The target is a bacterial DUF7000 domain-containing protein: MDSMNDLIREYTNQLNTGRIQEAYRGIMSFMSDLRTYLTERYPNYVTGSLYFGYMDMTYFAFSPTALRDRKLKIAIVYLHKESRFEVWLGAINRKVQAKYIEFFRLKNIGQYKLSQVSPGVDSILESILSDRPDFDNPEELKKEIERKTIEFAESVTLMLNR

The starting binder is an antibody Fv: VH: EVKLEESGGGLVQPGGSMKLSCVASGFFSRDYSINWVRQSPEKGLEWVAEIAIWEEGSVTYYAESVKGRFTISSDKSKRSVYLQMNNLRAEDTGIYFCSLDLDYFEYWGQGTLVTVSS VL: QAVVTQESALTTSPGETVTLTCRSSTGAVTTGNLVNWVQEKPDHLFTGLIGGISNRIPGVPARFSGSLIGDKAALTITGAQTDDEAIYFCALYYDNPTVFGGGTKLTVL

Structure prediction before any mutation:
């Protein structure tokens, strides 16, 4: 069983070469640039603040304004441990989440993943944007994420209107 | 640690107006709802109104019995929610609670009494 | 519109298991009704217990559990204690309005 001092010592040891710090700054810079890029190109979407996280996930909301009245939101998420970008449909609370999980259970959701209500799970639908992102080609990565996110948002909107 | 504090209740004549306040603190979620629920001997607990708040927006809902007369609003900087009650009637008499909804009705305030009597 | 019905009163003893029920006038209670249970103690002290049928709110003792039994929602107290004496409300979601039951007064003797 590790003490807090043991955990901080391990944390400090992992940081001694500066490589983790450089990678983290790169991920945050990419996410910030992506957020700016999408904000400028999609004025009919509402873009949230970048949540940096604690090396678990980094995300920002990127939602068509039409989702507001349904208490739904879409987020672009980077999962640090998985090294993967995902897009999530989420709800502001559990009652809305449960309502729309039931709604989508009755729909053809194609290859999107339907969530189940469980502790720590806030999503309704999930899709992979990039499973092995190439941060050395950030312009291509940004365009890949953009395309798949817009496809997801448009698909979700169509399913909600049927 | 989560605290909700209602205020603004009192005695009012039929047809009058009153504004209730709810200050919510001690939580860190950016997405939440505040519900107003009232309690009376005749009707028990009755849901009145909801404001759902998240970073990108908000939305309001009202019970049919109060629609058009009551307006719920918020001041995010003060973590405050208000219930403006107009054209009050005797059947609006009750103890009004605000309830914080992070997942669903987790935390309640102590209530503020509204009495509508001539 | 929808009416939510609960037992008006129940009596139990310390250490016993008691089950409170919650019935919808519209038919069987489903997951879409997002069943919540709320406890009221003297001086209008409301505390959330259960949300979404069975999810215990943080800090609520493990003796409280929620479920669906037949066409009703249920709150079960396994090993009741004297300080569980209270009024218990269920709340059902009907897509915009939430409707509360009349409350069950639980006496622990």
């Amino acid at each position: 069983m590790d003490s807090m001092n043991d955990l901080i010592r391990e944390y400090t040891n992992q940081l001694n070469t500066g490589r983790i710090q450089e990678a983290y700054r790169g991920i945050m810079s990419f996410m910030s640039d992506l957020r700016t890029y999408l904000t400028e190109r999609y004025p009919n979407y509402v873009t949230g603040s970048l949540y940096f996280g604690y090396m678990d996930m980094t995300y920002f909301a990127f939602s068509p304004t039409a989702l507001r009245d349904r208490k739904l939101k879409i987020a672009i998420v980077y999962l640090h441990k998985e090294s993967r970008f995902e897009v999530w449909l989420g709800a502001i609370n559990r009652k809305v989440q449960a309502k729309y999980i039931e709604f989508f259970r009755l729909k053809n959701i194609g290859q999107y993943k339907l969530s189940q209500v469980s502790p720590g799970v806030d999503s309704i639908l999930e899709s992979i944007l990039s499973d092995r992102p190439d941060f050395d080609n950030p312009e291509e990565l940004k365009k890949e994420i953009e395309r798949k996110t817009i496809e997801f948002a448009e698909s979700v909107t169509l399913m909600l209107n049927r | 640690e989560v605290k909700l504090e209602e205020s603004g209740g009192g005695l009012v004549q039929p047809g009058g107006s009153m504004k209730l306040s709810c200050v919510a603190s001690g939580f860190f979620s950016r997405d939440y709802s505040i519900n107003w629920v009232r309690q009376s001997p005749e009707k028990g607990l009755e849901w009145v109104a909801e404001i759902a708040i998240w970073e990108e927006g908000s939305v309001t809902y009202y019970a049919e019995s109060v629609k058009g007369r009551f307006t719920i609003s918020s001041d995010k900087s003060k973590r405050s929610v208000y219930l403006q009650m107009n054209n009050l009637r005797a059947e609006d008499t009750g103890i009004y609670f605000c309830s914080l909804d992070l997942d669903y009705f987790e935390y309640w305030g102590q209530g503020t009494l509204v009495t509508v009597s001539s | 519109q929808a009416v939510v019905t609960q037992e008006s009163a129940l009596t139990t003893s310390p250490g016993e298991t008691v089950t409170l029920t919650c019935r919808s006038s519209t038919g069987a209670v489903t997951t879409g009704n997002l069943v919540n249970w709320v406890q009221e103690k003297p001086d209008h002290l409301f505390t959330g217990l259960i949300g979404g049928i069975s999810n215990r709110i943080p800090g609520v003792p493990a003796r409280f559990s929620g479920s669906l039994i037949g066409d009703k929602a249920a709150l079960t107290i396994t090993g009741a204690q004297t300080d569980d004496e209270a009024i218990y409300f269920c709340a059902l979601y009907y897509d915009n309005p939430t409707v509360f039951g009349g409350g069950t007064k639980l006496t622990v003797l």

The site is rich in positive charge. Helices supply Arg68, Arg94, Lys95 and Lys99, along with Ala98, Glu102 and Phe103. Loops contribute Lys71, Ile92, Asn93 and Val117, and strands add Val46, Ala61 and Lys73. Numbering is sequential along each chain, and residues without a heavy-chain or light-chain label belong to the target. All structures and binding effects here are computed predictions, not measurements.

Trial 1 makes heavy-chain S33Q+E50L+E55V+D103L. Heavy-chain Ser33 grazes Ile92 and Asn93, while heavy-chain Glu50 forms salt bridges with Lys71 and Lys95, Glu55 hydrogen-bonds to the target's Ser49, and Asp103 pairs with Arg94. Predicted binding is far weaker, and the starting sequence remains the working design. The variant cannot be placed reliably, plausibly because it removes three acids facing a basic surface.

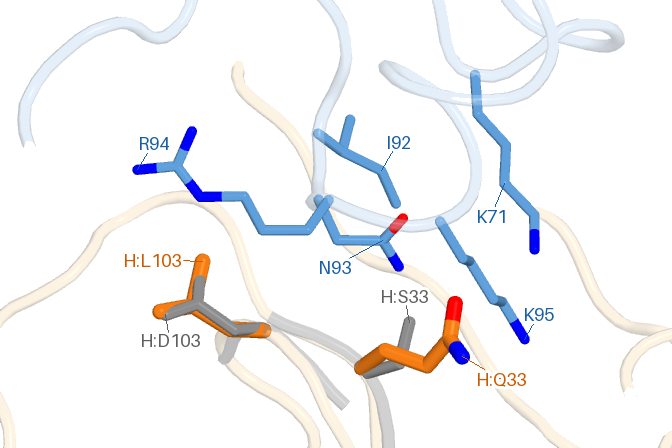
Heavy-chain D103L and S33Q are overlaid on the earlier pose near Lys71, Ile92, Arg94 and Lys95, with old side chains gray, new ones orange and target residues blue. Dashes in these pictures mark polar contacts in a single prediction; the text follows the consensus of the predictions, so the two can differ.

Trial 2 makes light-chain G32L, at a CDR-L1 glycine with no stable contact. Predicted affinity is higher, and this becomes the working design. The leucine rests against Ala98, probably adding useful nonpolar contact with the helix, although the pose also shifts.

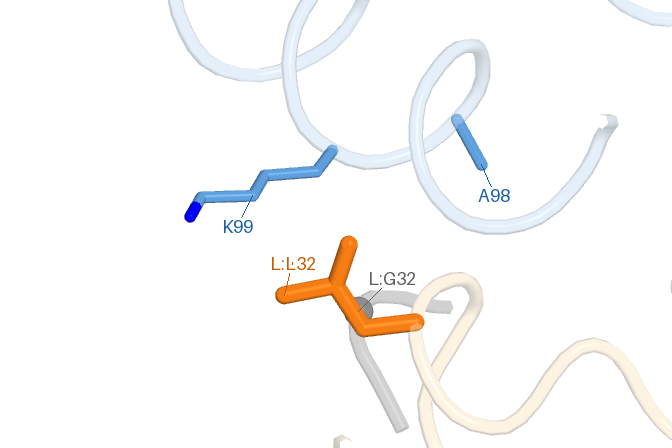
Light-chain G32L is shown with Ala98 and Lys99.

Trial 3 combines heavy-chain F28L+E50R+V59I with light-chain L34I. Heavy-chain Phe28 brushes the target's Tyr54, heavy-chain Glu50 pairs with Lys95, heavy-chain Val59 contacts Lys71, and light-chain Leu34 lies against Arg94 and Lys95. The variant is far inferior by the score and is dropped. No dependable pose emerges. Placing an arginine among lysines is a likely cause, but it is not tested alone.

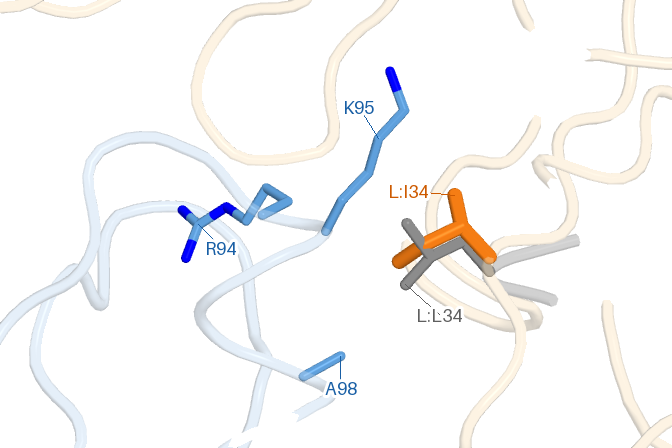
Light-chain L34I is overlaid on the earlier pose beside Arg94, Lys95 and Ala98.

Trial 4 makes heavy-chain S33A+W54F+Y104W. The serine skims Asn93, the CDR-H2 tryptophan contacts Ile92, and the CDR-H3 tyrosine only just reaches Val117 and its neighbors. Predicted binding is far stronger, and all three replacements are kept. In a shifted pose, heavy-chain Phe54 meets Arg68, Lys71, Lys73 and Ile92, heavy-chain Trp104 covers Arg94 and Val117, and the alanine stays in light contact. The rings probably suit the long aliphatic stems of these basic residues, though the credit cannot be divided.

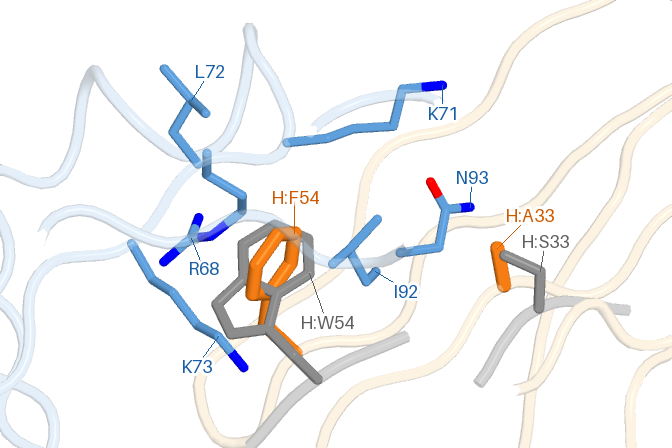
Heavy-chain W54F and S33A appear near Arg68, Lys71, Lys73 and Ile92, with the old binder overlaid on the new pose.

Trial 5 joins heavy-chain I53A+G57L to light-chain Y93F+D95E. The heavy-chain pair lightly touch Ile92 and Arg68, respectively, while light-chain Tyr93 contacts Lys95 and light-chain Asp95 pairs with Lys99. Predicted affinity is much lower, so the set is discarded. The leucine reaches Arg68 and the phenylalanine retains Lys95, but the longer glutamate loses the Lys99 salt bridge. That loss and a shift in pose may explain the decline.

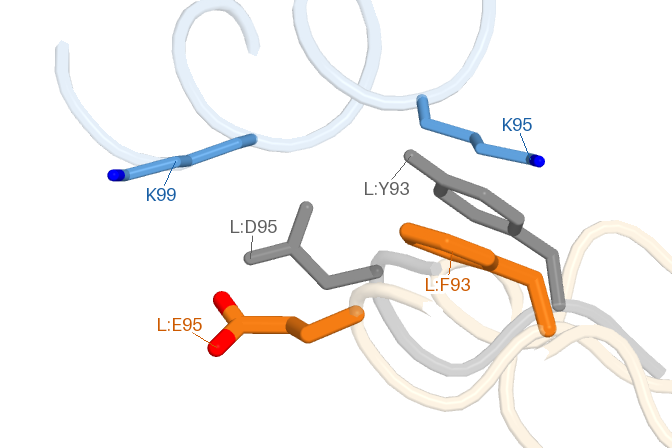
Light-chain Y93F and D95E appear beside Lys95 and Lys99, with the old binder overlaid on the new pose.

Trial 6 makes heavy-chain A33F, where the CDR-H1 alanine grazes Ile92 and Asn93. Predicted binding is much weaker, and the alanine stays. The ring contacts Ile92, Asn93 and Lys95, but heavy-chain Phe54 loses Lys73 and heavy-chain Val59 loses Arg68. Bulk here appears to disturb the neighboring fit, so added contact need not help.

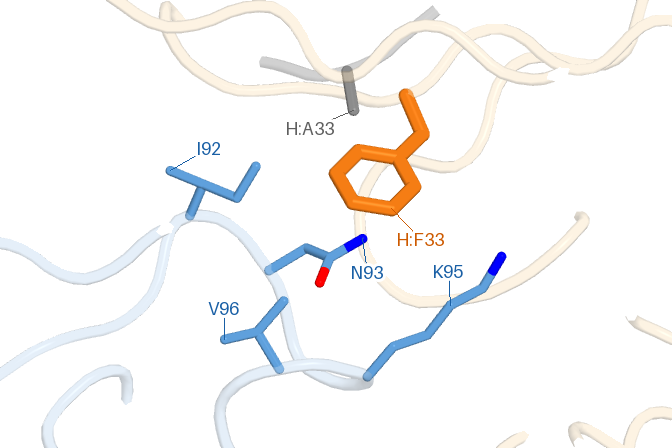
Heavy-chain A33F is shown with Ile92, Asn93, Lys95 and Val96.

Trial 7 combines heavy-chain S58D with light-chain T31I+I57T+Y93E. The serine brushes Arg68 and the tyrosine contacts Lys95, while the other two have no stable contact. The variant is superior by the score and becomes the working design. Light-chain Ile31 now lies along Ala98, Lys99 and Glu102, and light-chain Glu93 pairs with Lys99. The new aspartate still only brushes Arg68, and the new threonine makes no lasting contact. Better coverage of the helix and charge pairing are likely contributors, as are new backbone hydrogen bonds to Arg68 and Arg94.

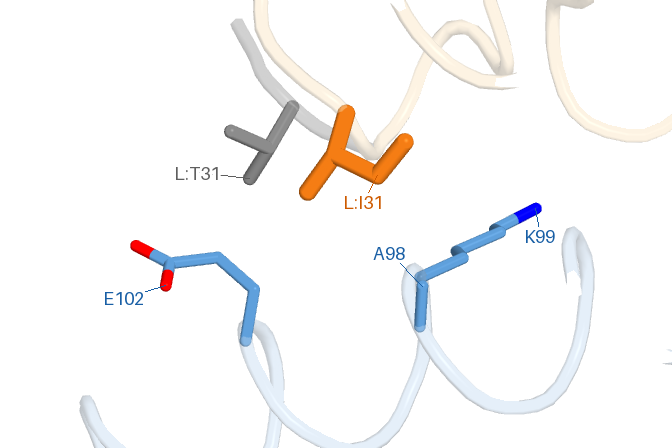
Light-chain T31I appears beside Ala98, Lys99 and Glu102, with the old binder overlaid on the new pose.

Trial 8 joins heavy-chain F54W+W104Y to light-chain I31K+L32G. The phenylalanine contacts Lys71, Lys73 and Ile92, and the tryptophan spans Arg94, Lys95, Ala98 and Val117. The isoleucine covers Ala98, Lys99 and Glu102, and the leucine meets Lys99 and Phe103. Predicted affinity is lower, and nothing is kept. Heavy-chain Trp54 adds Leu72 and light-chain Lys31 pairs with Glu102, but the tyrosine misses Ala98 and Val117 and the glycine gives up Phe103. The lost nonpolar contact probably outweighs the gains.

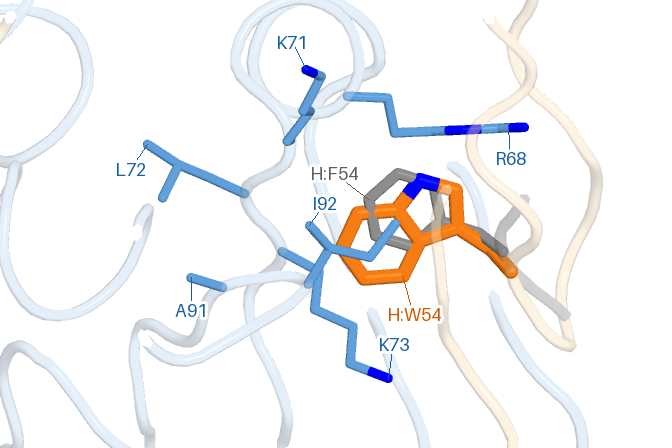
Heavy-chain F54W is shown with Lys71, Leu72, Lys73 and Ile92.

Trial 9 makes heavy-chain W104Q alone, replacing the ring that spans Arg94, Lys95, Ala98 and Val117. Predicted binding is weaker, so the tryptophan is retained. Glutamine only skims Arg94 and Lys95, which suggests that this patch needs a broad, largely nonpolar side chain.

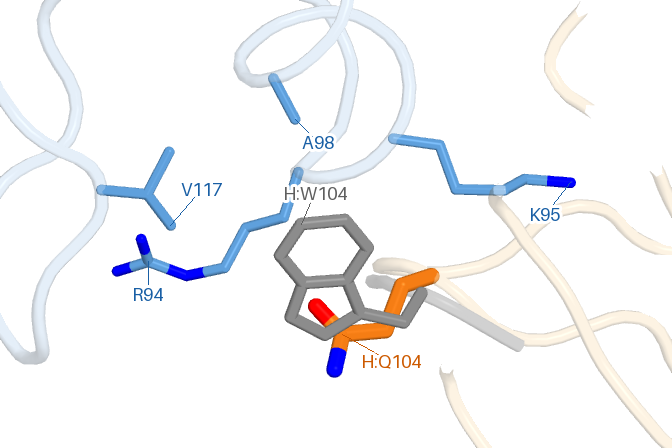
Heavy-chain W104Q is shown with Arg94, Lys95, Ala98 and Val117.

Trial 10 combines heavy-chain A52W+F54I with light-chain G51W. The alanine grazes Lys71 and Ile92, the phenylalanine contacts both and Lys73, and the framework glycine brushes Lys95. By the score the variant is far inferior, and it is set aside. Heavy-chain Trp52 meets Lys71, Ile92 and Asn93, and light-chain Trp51 meets Arg94 and Lys95, but the isoleucine scarcely reaches Ile92. CDR-H3 loses contacts with Arg94 and Lys95, suggesting crowding by the added rings.

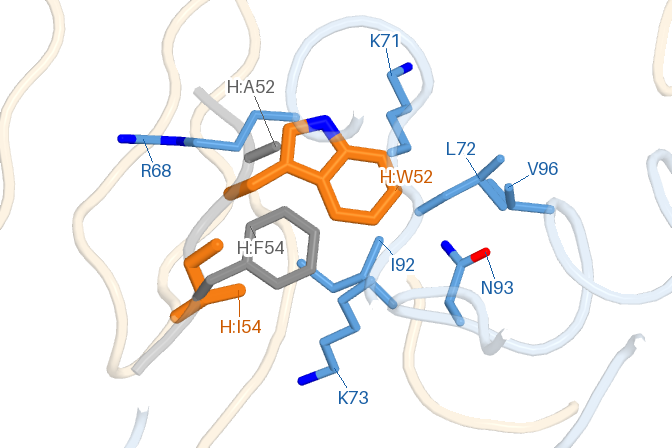
Heavy-chain F54I and A52W are shown with Lys71, Lys73, Ile92 and Asn93.

Trial 11 makes heavy-chain F54W+W104Y and light-chain L32G, as in trial 8 but leaving light-chain Ile31 intact. The replaced residues contact the patch around Ile92, the Arg94 and Val117 patch, and Lys99 and Phe103, respectively. Predicted affinity is lower, and the working design stands. Leu72 is again gained while the tyrosine and glycine cover less of the target. These three reversions are thus unfavorable even without light-chain I31K.

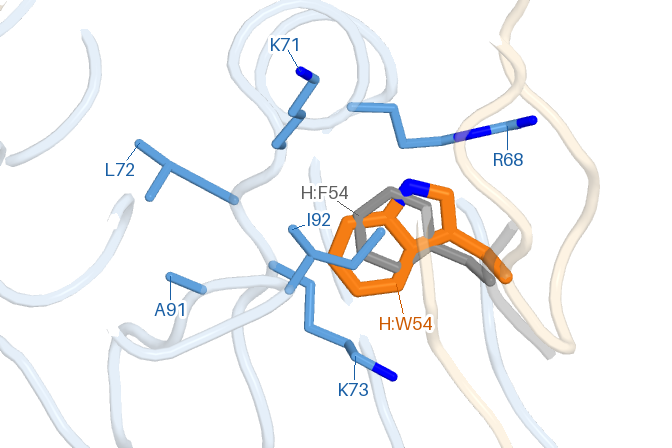
Heavy-chain F54W is shown with Arg68, Lys71, Lys73 and Ile92.

Trial 12 makes heavy-chain Y32S, at a CDR-H1 tyrosine in slight contact with Ile92. Predicted binding is essentially unchanged, and the replacement is not adopted. Serine touches Ile92 just as lightly, so the ring probably contributes little.

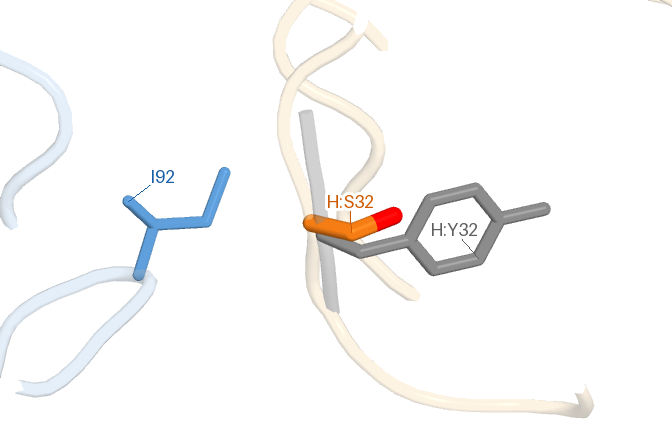
Heavy-chain Y32S is shown with Ile92.

Trial 13 joins heavy-chain F54R+D58G to light-chain I31G. The phenylalanine contacts Lys71, Lys73 and Ile92, the aspartate skims Arg68, and the isoleucine lies along Ala98, Lys99 and Glu102. Predicted affinity falls far lower, and the set is dropped. The arginine hydrogen-bonds to the Ile92 backbone but leaves both lysines, the glycines make little or no contact, and the pose moves. Charge repulsion and lost packing probably both contribute.

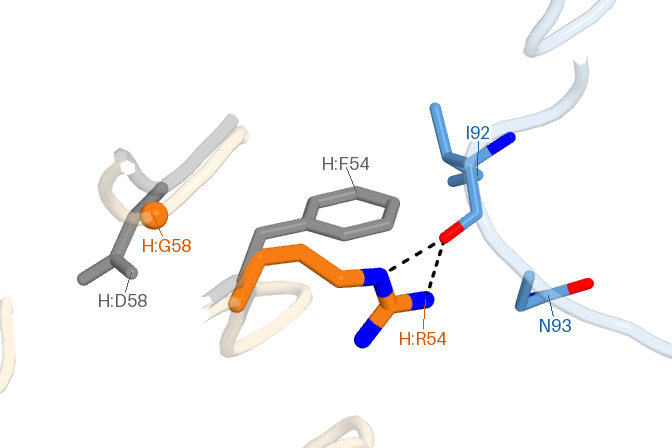
Heavy-chain F54R and D58G appear with Ile92 and Asn93, with the old binder overlaid on the new pose.

Trial 14 combines heavy-chain Y32R+A33V+D58T with light-chain N36S. The tyrosine and alanine graze Ile92, the aspartate grazes Arg68, and the asparagine hydrogen-bonds to Lys95. Predicted binding is weaker, leaving the working design in place. The valine sits closer against Ile92, and the arginine and threonine remain marginal. The shorter serine loses Lys95, and backbone hydrogen bonds to Arg68 and Arg94 disappear, which may account for the result.

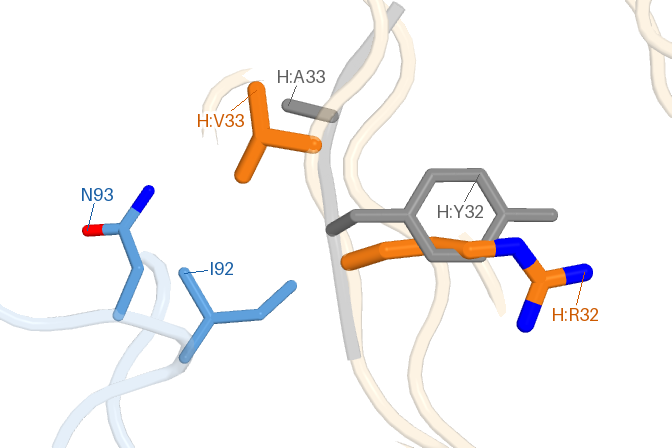
Heavy-chain A33V and Y32R are shown with Ile92 and Asn93.

Trial 15 joins heavy-chain R30G+I34V to light-chain T98W. The arginine brushes the target's Tyr59, and the other two have no stable contact. The variant is superior by the score, and all three replacements are kept. The glycine and valine make no lasting contact, the tryptophan grazes Lys95, and heavy-chain Glu56 gains a salt bridge with Arg68. Removing a positive charge may help, but the contacts do not clearly explain the gain.

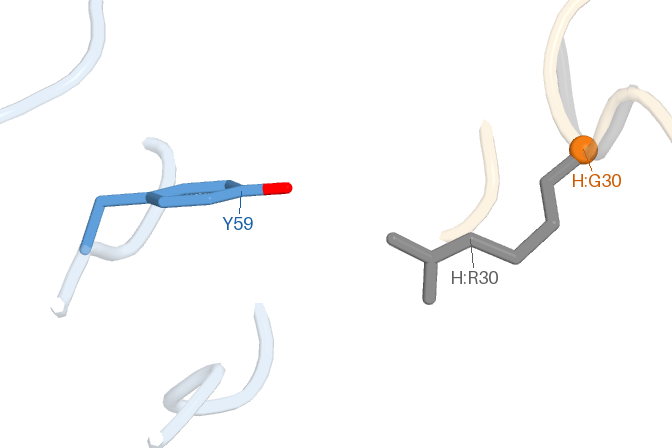
Heavy-chain R30G is shown with the target's Tyr59.

This design is the best overall, with a confidently modelled interface and far stronger predicted binding than the start. It carries heavy-chain R30G+S33A+I34V+W54F+S58D+Y104W and light-chain T31I+G32L+I57T+Y93E+T98W.

The final sequence is: VH: EVKLEESGGGLVQPGGSMKLSCVASGFFSGDYAVNWVRQSPEKGLEWVAEIAIFEEGDVTYYAESVKGRFTISSDKSKRSVYLQMNNLRAEDTGIYFCSLDLDWFEYWGQGTLVTVSS VL: QAVVTQESALTTSPGETVTLTCRSSTGAVTILNLVNWVQEKPDHLFTGLIGGISNRTPGVPARFSGSLIGDKAALTITGAQTDDEAIYFCALEYDNPWVFGGGTKLTVL

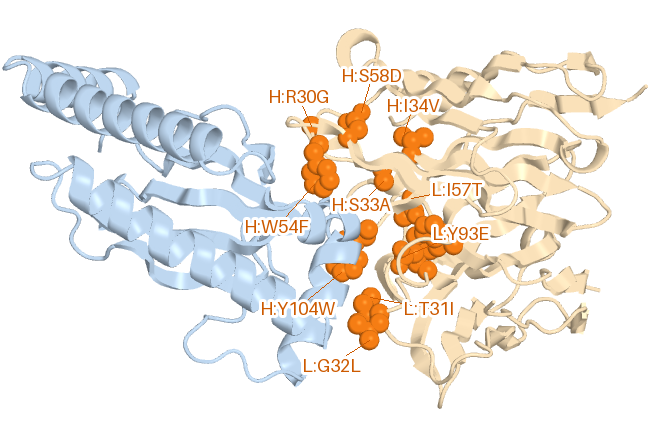
The final complex shows the target in pale blue, the binder in pale orange, and side chains that differ from the start as orange spheres.

The predictions favor a binder that meets this basic site with acids and well-fitted nonpolar side chains. Heavy-chain Asp31, Glu50, Glu56 and Asp101 pair with Lys73, Lys71, Arg68 and Lys95, respectively, and light-chain Glu93 and Asp95 pair with Lys99. Heavy-chain Asp103 and light-chain Asn36 add hydrogen bonds around Arg94 and Lys95. Nonpolar contact comes from heavy-chain Phe54 over Lys71, Lys73 and Ile92, heavy-chain Trp104 over Arg94 and Val117, and light-chain Ile31 and Leu32 along the helix from Ala98 to Phe103.

Single replacements support a leucine at light-chain 32, a large aromatic at heavy-chain 104 and a small residue at heavy-chain 33. The other preferences rest on combined replacements and are less certain. The predictions disfavor stripping interface acids, adding arginine at heavy-chain 50 or 54, reducing the light-chain helix contacts to glycine, and forcing large rings into heavy-chain 33 or, possibly, heavy-chain 52 and light-chain 51.